# Shaping a Nanobody Interface on a RelE/ParE Toxin

The starting design was a 121-residue nanobody modelled against an Acinetobacter RelE/ParE family toxin, mainly on its helices. Every structure and binding effect described here came from computation, not measurement.

Target: MNDTYQVVYSIEAEQDLVEILVYGIQTWGEVQAESFYLDMQSKIETLKTQPHRVCEKQLSNGRKVRDFMLLDTPYRAPFIIDQKKQQVIILRILRTERIFKD

Starting design: QVQLVESGGGLVQAGGSLRLSCAASGFTDGNLIIWWYRQAPGKEREWVAAIDNIGQETWYADSVKGRFTISRDNAKNTVYLQMNSLKPEDTAVYYCNVYQIGGTGPLENYWGQGTQVTVSA

Computed backbone of the complex, before any changes:
Amino acid sequence: MNDTYQVVYSIEAEQDLVEILVYGIQTWGEVQAESFYLDMQSKIETLKTQPHRVCEKQLSNGRKVRDFMLLDTPYRAPFIIDQKKQQVIILRILRTERIFKD
Amino acid sequence: QVQLVESGGGLVQAGGSLRLSCAASGFTDGNLIIWWYRQAPGKEREWVAAIDNIGQETWYADSVKGRFTISRDNAKNTVYLQMNSLKPEDTAVYYCNVYQIGGTGPLENYWGQGTQVTVSA
């Protein structure tokens, strides 16, 4: 199946992006922070094709998520797939050491 | 059309206060992050303060912490910068800047025309 999924961000994931951009501006300055933001966004957008390549794992509350590691960054993006809507829903964008809680 | 209108600048003596406003209009979608930057003569532009899309989190440059307060009125798409205990080194053109963050969309960045703040000794 040669499907393309729409990648959508939850409200919480958009807030995570804001915090990452602000941190980057404070730490590295505008140019490098914007470049890093765009690099992360580009990596997340690869989920528009073959998002099932990322295996599910089950959370303690029984919910299933897919935990996408953003290579060459300290972040990961847990997501779910809505098959009916053909959407990849990004739940959060978290530092890799941070534990995702529902 | 996107518009950013800064106001509230002026001449003030050291120790005084000013309140800047930035009104944003013409944005169609996504989250708006409205930031204050400043540029003194002969210096690079520097960020001063930022506020998140819902007004819960604020950030400040070290040079203004404790003296400046950023706030927003989401109903008016307006961000305020309350500047207290002003110093001559705060003299600059103050700009508001908007990042439009839409998750999958491009990171768009818009600047106002600026408002002059002059702090005399």

Numbering runs sequentially along each chain, without an antibody scheme. The binder's Ile33, Trp35, Trp47, Trp59 and Tyr99 covered a hydrophobic patch formed by target Val18, Leu21, Val22 and Ile25. Its CDR3 loop ran past target Tyr37 and Gln41 to the strand bearing Val7 and Tyr9.

## Trial 1

With Y99S, T104I and L107I, the predicted interface was worse than that of the starting design. No reliable pose emerged. Serine probably could not reproduce binder Tyr99's packing against target Leu21 and Ile25, but the three CDR3 replacements could not be judged separately.

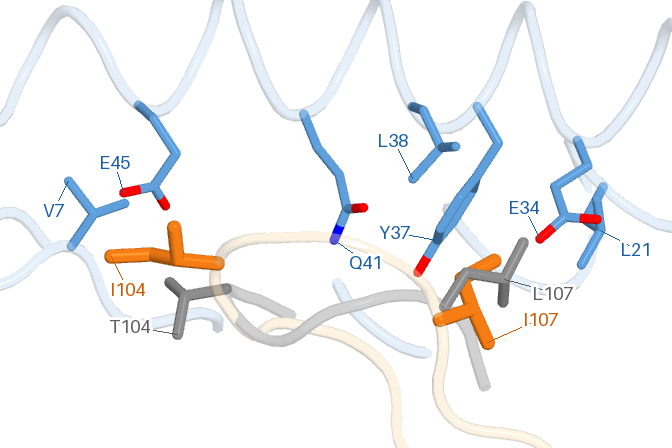
L107I and T104I near target Val7, Tyr37 and Leu38, with old side chains gray, new ones orange and target residues blue. Here and below, any dashes link polar atoms that lie close in one sampled model; only those that persist from model to model count as bonds in the text.

## Trial 2

For the N31L, T104I and N109D variant, predicted affinity fell sharply. Its placement was uncertain. Leucine could not keep binder Asn31's hydrogen bond to target Glu14, and aspartate may have been repelled by target Glu34.

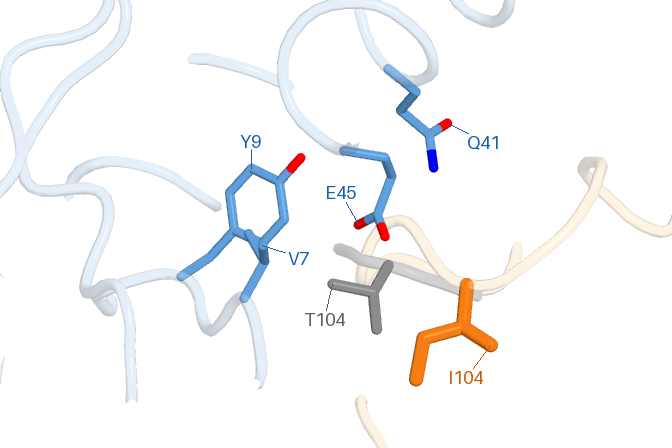
T104I with target Val7, Tyr9, Gln41 and Glu45.

## Trial 3

G55E, G103R and P106V together seemed to help predicted binding greatly. Binder Arg103 formed a backbone-to-backbone hydrogen bond with target Tyr9, replacing the glycine's bond to target Gln41. Val106 only grazed the target, and Glu55 sat near the like-charged target Glu19, but binder Ile101 gained packing on target Leu17. A reseated CDR3 may explain the gain. This variant became the current lead.

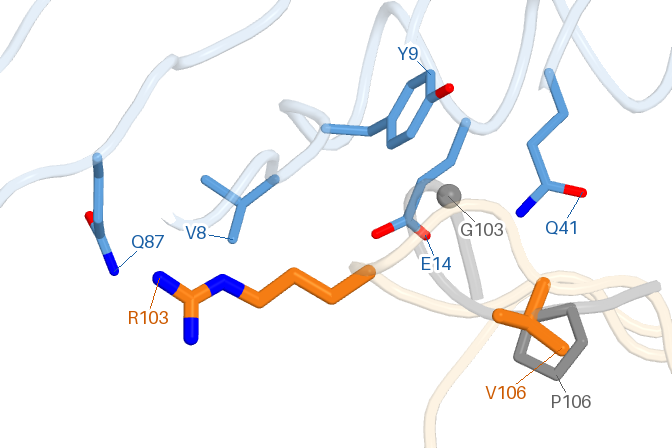
G103R and P106V near target Tyr9, Glu14 and Gln41, with the old binder laid onto the new pose.

## Trial 4

Introducing I33W, Y99H, I101L and G102Y gave much looser predicted binding. The model found no dependable pose. Binder Ile33 had nestled against target Val18, Leu21 and Val22, where tryptophan may have been too bulky.

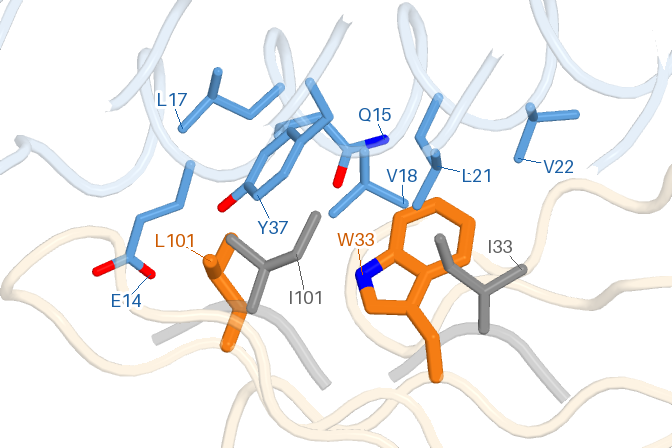
I101L and I33W with target Leu17, Val18, Leu21 and Val22.

## Trial 5

With E55S, I101L, G102K and R103V, the modelled interface was worse than that of the current lead. Binder Leu101 packed on target Glu14 instead of Val18, perhaps a poorer hydrophobic match. Val103 kept the bond to target Tyr9, showing that this backbone contact did not require arginine.

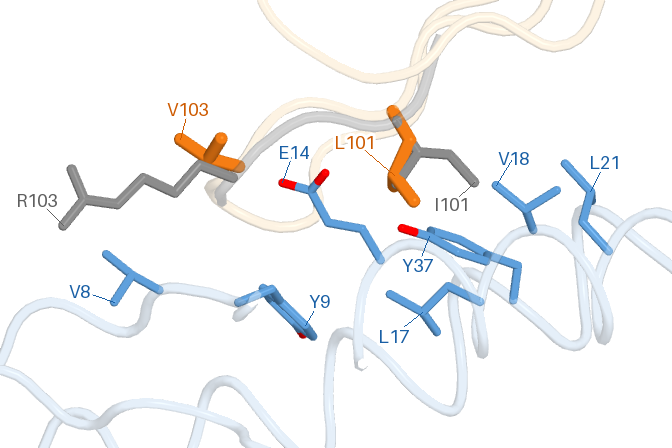
I101L and R103V with target Tyr9, Glu14, Leu17 and Val18.

## Trial 6

For the N31R and D52E variant, predicted affinity rose. In CDR1, Asn31 had hydrogen-bonded only to target Glu14. The longer, positive arginine formed a salt bridge there and hydrogen-bonded to target Gln15 and the Ile11 backbone. In CDR2, Glu52 rested against target Val18, which aspartate had only brushed. Either may have contributed, and both were carried forward.

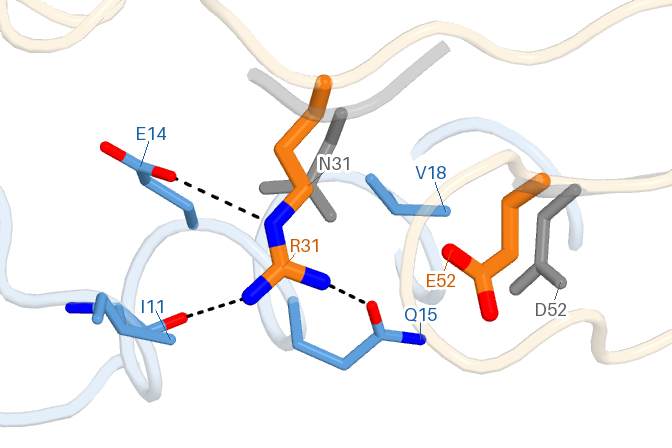
N31R and D52E with target Ile11, Glu14, Gln15 and Val18.

## Trial 7

I101V, R103D and L107I seemed to hurt predicted binding. The shorter Val101 scarcely reached target Leu17, Val18 and Tyr37, and Ile107 lost target Leu21. Asp103 kept the backbone bond but gave up the salt bridge that arginine made to target Glu14 in the current lead.

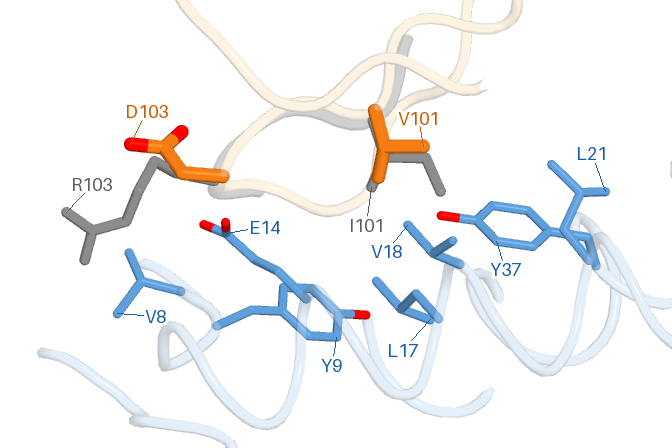
R103D and I101V with target Tyr9, Glu14, Leu17 and Tyr37.

## Trial 8

Introducing E57D and I101H loosened predicted binding considerably. The polar His101 ring lost isoleucine's packing on target Val18 and Tyr37, while Asp57 made little contact. Binder Arg31 also lost its bonds to target Ile11 and Glu14, suggesting that the disturbance spread to CDR1.

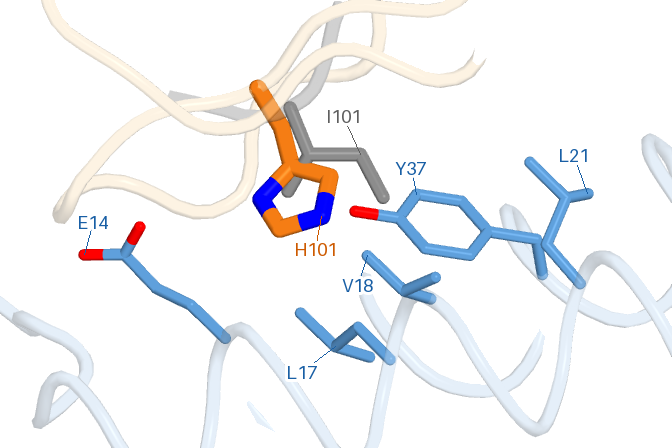
I101H with target Glu14, Leu17, Val18 and Tyr37.

## Trial 9

With I33G, Y99F and G105N, the computed interface was far worse than that of the current lead. No trustworthy pose was obtained. Glycine removed the side chain that met target Val18, and phenylalanine lacked the hydroxyl for bonding to target Glu34. Either could have mattered, as could the larger residue at binder position 105.

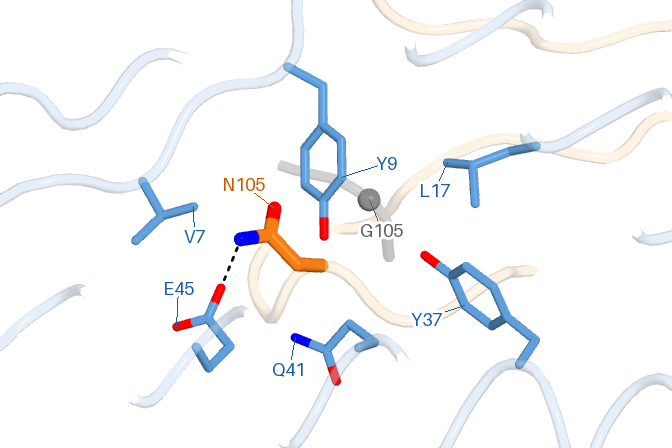
G105N with target Tyr9, Tyr37, Gln41 and Glu45.

## Trial 10

For the G105N and L107F variant, predicted affinity fell. Asn105 hydrogen-bonded to target Tyr9, Gln41 and Glu45, and Phe107 extended the packing to target Glu34 and Leu38. However, glycine's backbone bond to target Tyr37 disappeared, as did binder Arg31's bond to target Ile11. The added contacts apparently did not compensate.

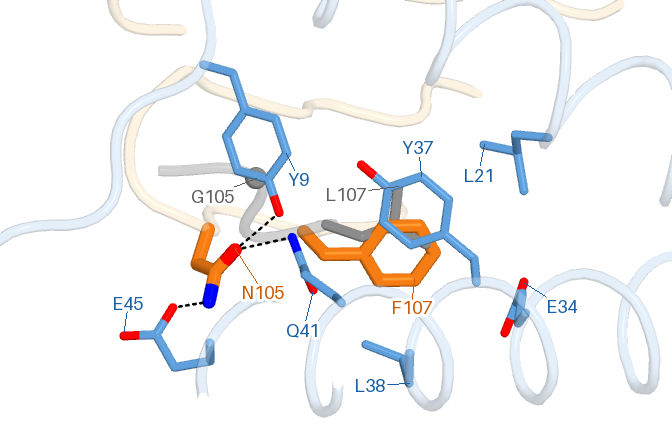
L107F and G105N with target Tyr9, Tyr37, Leu38 and Gln41.

## Trial 11

I33L, E57D and G105A seemed to do little to predicted binding. Leu33 shifted from target Val18 to Leu21 and Val22, and Asp57 hydrogen-bonded to target Gln15. Ala105 was evidently small enough to keep the bond to target Tyr37 while packing on Tyr9. Packing losses at binder Ile101 and Leu107 may have offset these gains. The current lead was retained.

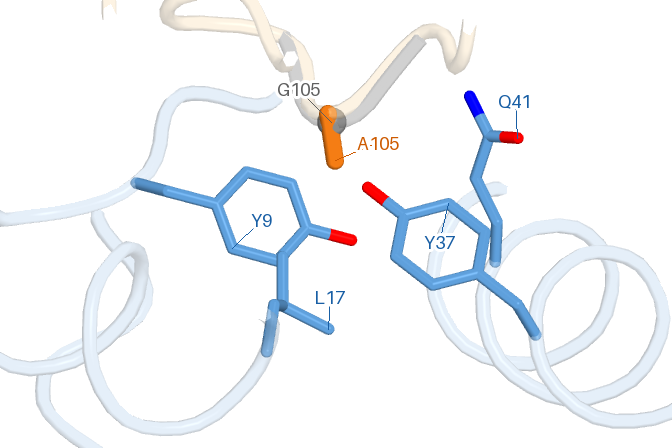
G105A with target Tyr9, Leu17, Tyr37 and Gln41.

## Trial 12

Introducing T104S and G105N gave looser predicted binding. Both new residues met target Glu45, but the backbone bonds from binder positions 103 and 105 to target Tyr9 and Tyr37 were lost. The loop appeared to have slipped from its seat.

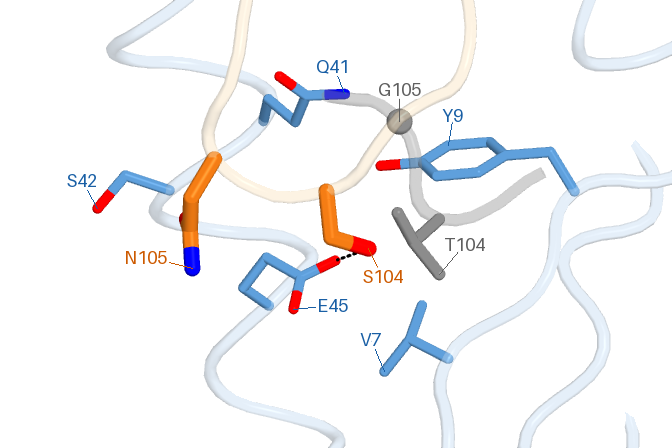
G105N and T104S near target Tyr9, Gln41 and Glu45, with the old binder laid onto the new pose.

## Trial 13

With R103V, G105L and V106S, the predicted interface was worse than that of the current lead. Leu105 lay against target Glu45, Val103 bonded to target Gln41, and the same two backbone bonds vanished. Since valine had kept the Tyr9 bond in trial 5, the bulky leucine was a likelier cause of the shift.

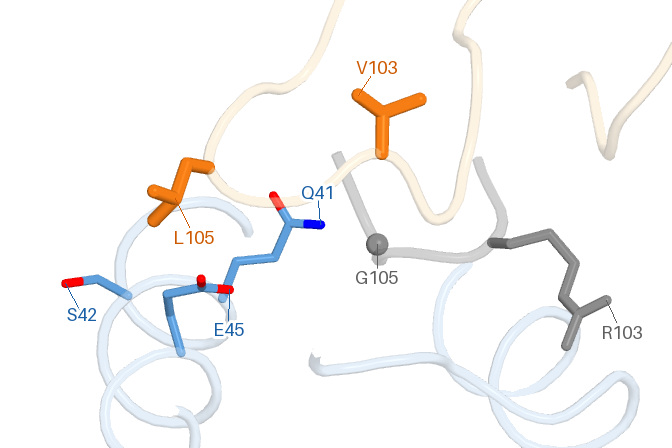
G105L and R103V near target Gln41, Ser42 and Glu45, with the old binder laid onto the new pose.

## Trial 14

For the E57Q, Y99H, G102S and N109K variant, predicted affinity rose. Where asparagine had made only glancing contact, Lys109 formed salt bridges with target Glu30 and Glu34. Gln57 removed a negative charge beside target Glu19, while Ser102 made no lasting contact. His99 lost target Ile25 but kept the Leu21 packing and Glu34 hydrogen bond, so histidine was acceptable here despite its presence in trial 4. Better charge matching plausibly explained the gain, and all four replacements entered the current lead.

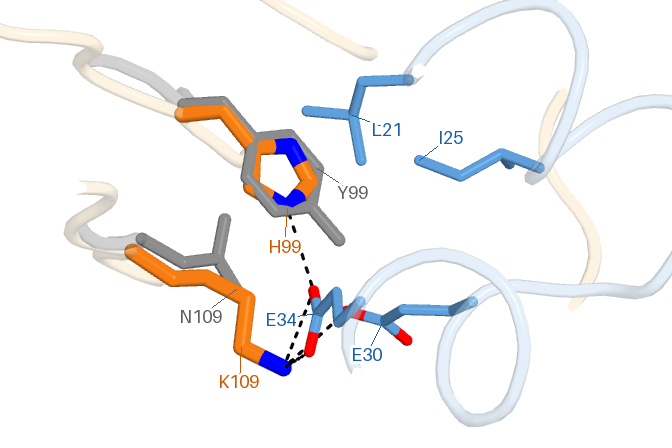
Y99H and N109K with target Leu21, Ile25, Glu30 and Glu34.

## Trial 15

E55Q, W59F, R103K and L107G seemed to hurt predicted binding badly. Phe59 still covered target Val22, but Lys103 lost the backbone bond to target Tyr9, and Gly107 had no side chain to lay against target Tyr37. Binder Arg31 also shed contacts, so the damage was probably shared.

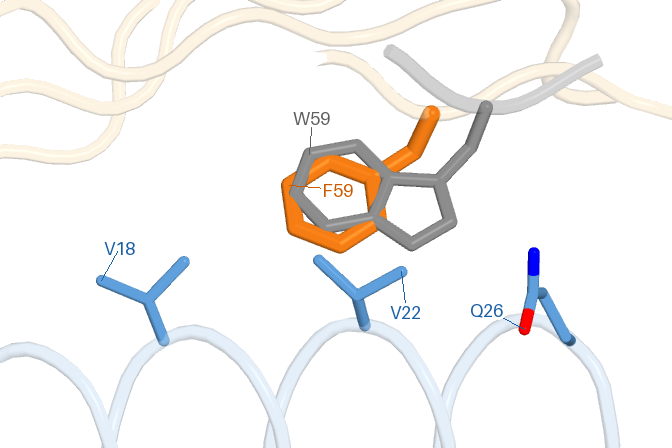
W59F with target Val18, Val22 and Gln26.

## Trial 16

Introducing T28S, I33V and Q100H left predicted binding about steady. Binder positions 28 and 100 stayed clear of the target. Val33 kept target Val18 but lost Val22, while binder Leu107 regained target Leu21. The current lead stood.

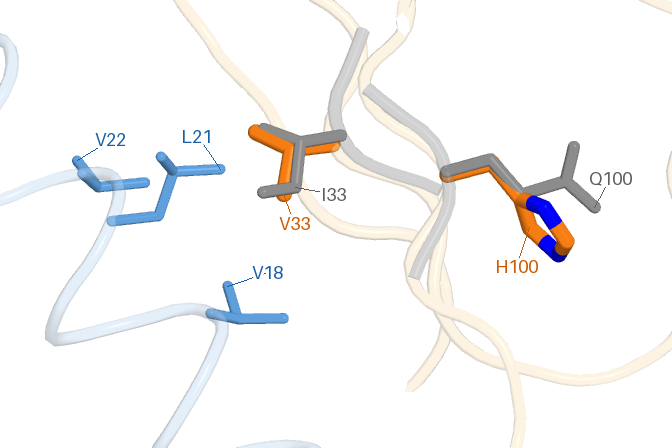
I33V and Q100H with target Val18, Leu21 and Val22.

## Trial 17

With R31Q and E55G, the modelled interface was worse than that of the current lead. Gln31 still packed on target Glu14 and Val18 but lost arginine's salt bridge and hydrogen bonds. Because Glu55 had only skimmed target Gln15, losing arginine was the likelier cause.

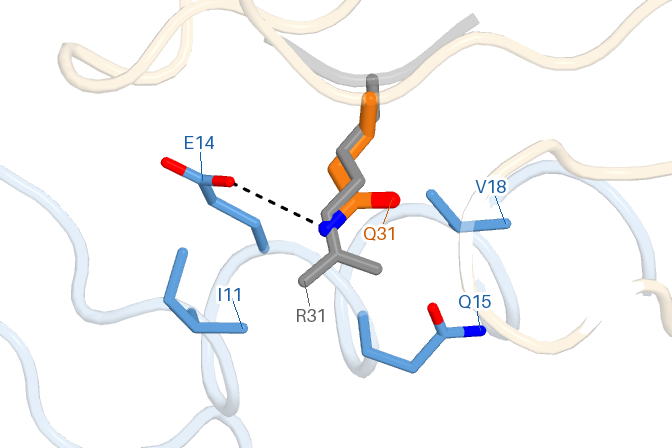
R31Q with target Ile11, Glu14, Gln15 and Val18.

## Trial 18

For the R31H, I33K, E52Q and R103Y variant, predicted affinity fell steeply. The pose could not be established. Histidine probably lacked arginine's reach and charge near target Glu14, and lysine would have brought a charge onto the hydrophobic target Val18 and Val22.

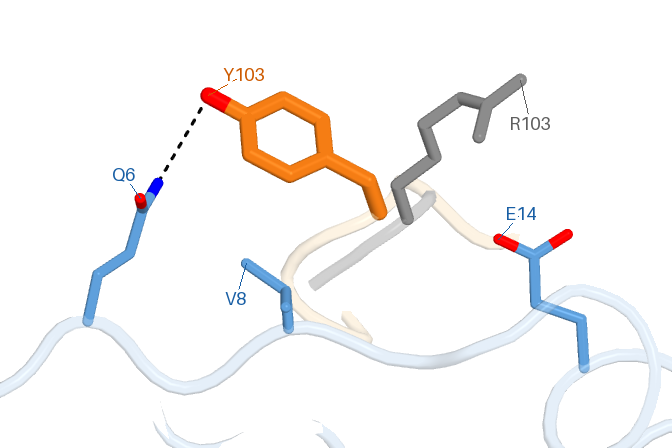
R103Y with target Gln6, Val8 and Glu14.

## What the target wants from a binder

The best design came from trial 14 and carried N31R, D52E, G55E, E57Q, Y99H, G102S, G103R, P106V and N109K. Its interface was confidently modelled, and it was predicted to bind far better than the starting design.

Final design: QVQLVESGGGLVQAGGSLRLSCAASGFTDGRLIIWWYRQAPGKEREWVAAIENIEQQTWYADSVKGRFTISRDNAKNTVYLQMNSLKPEDTAVYYCNVHQISRTGVLEKYWGQGTQVTVSA

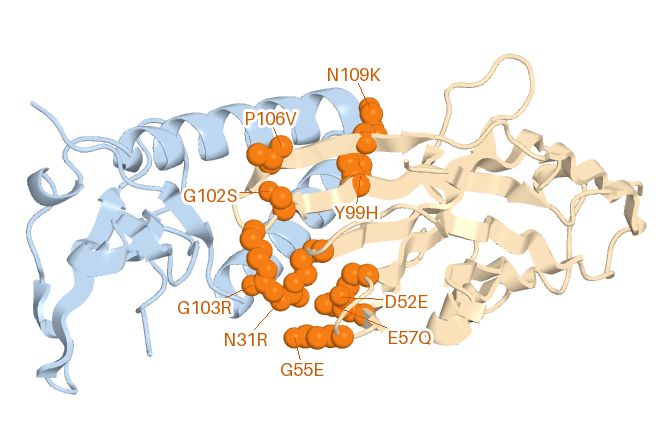
The final complex, with the target pale blue, the binder pale orange and side chains that differ from the start as orange spheres.

Because replacements came in groups, the preferences at single positions remain inferences. The predictions favored a hydrophobic center on target Leu17, Val18, Leu21, Val22, Ile25 and Tyr37. The binder covered it with Trp35, Trp59, Ile101, Leu107 and a medium-sized aliphatic residue at position 33. At position 99, tyrosine or histidine could both pack on target Leu21 and hydrogen-bond to Glu34.

Around that center, the predictions favored long positive side chains, with binder Arg31 facing target Glu14 and binder Lys109 facing target Glu30 and Glu34. They also favored a CDR3 held by backbone bonds to target Tyr9 and Tyr37, with arginine at binder position 103 and glycine or alanine at 105.

The changes to avoid, on these predictions, were replacing binder Arg31 or Ile101, putting tryptophan, glycine or lysine at position 33, and enlarging position 105 beyond alanine.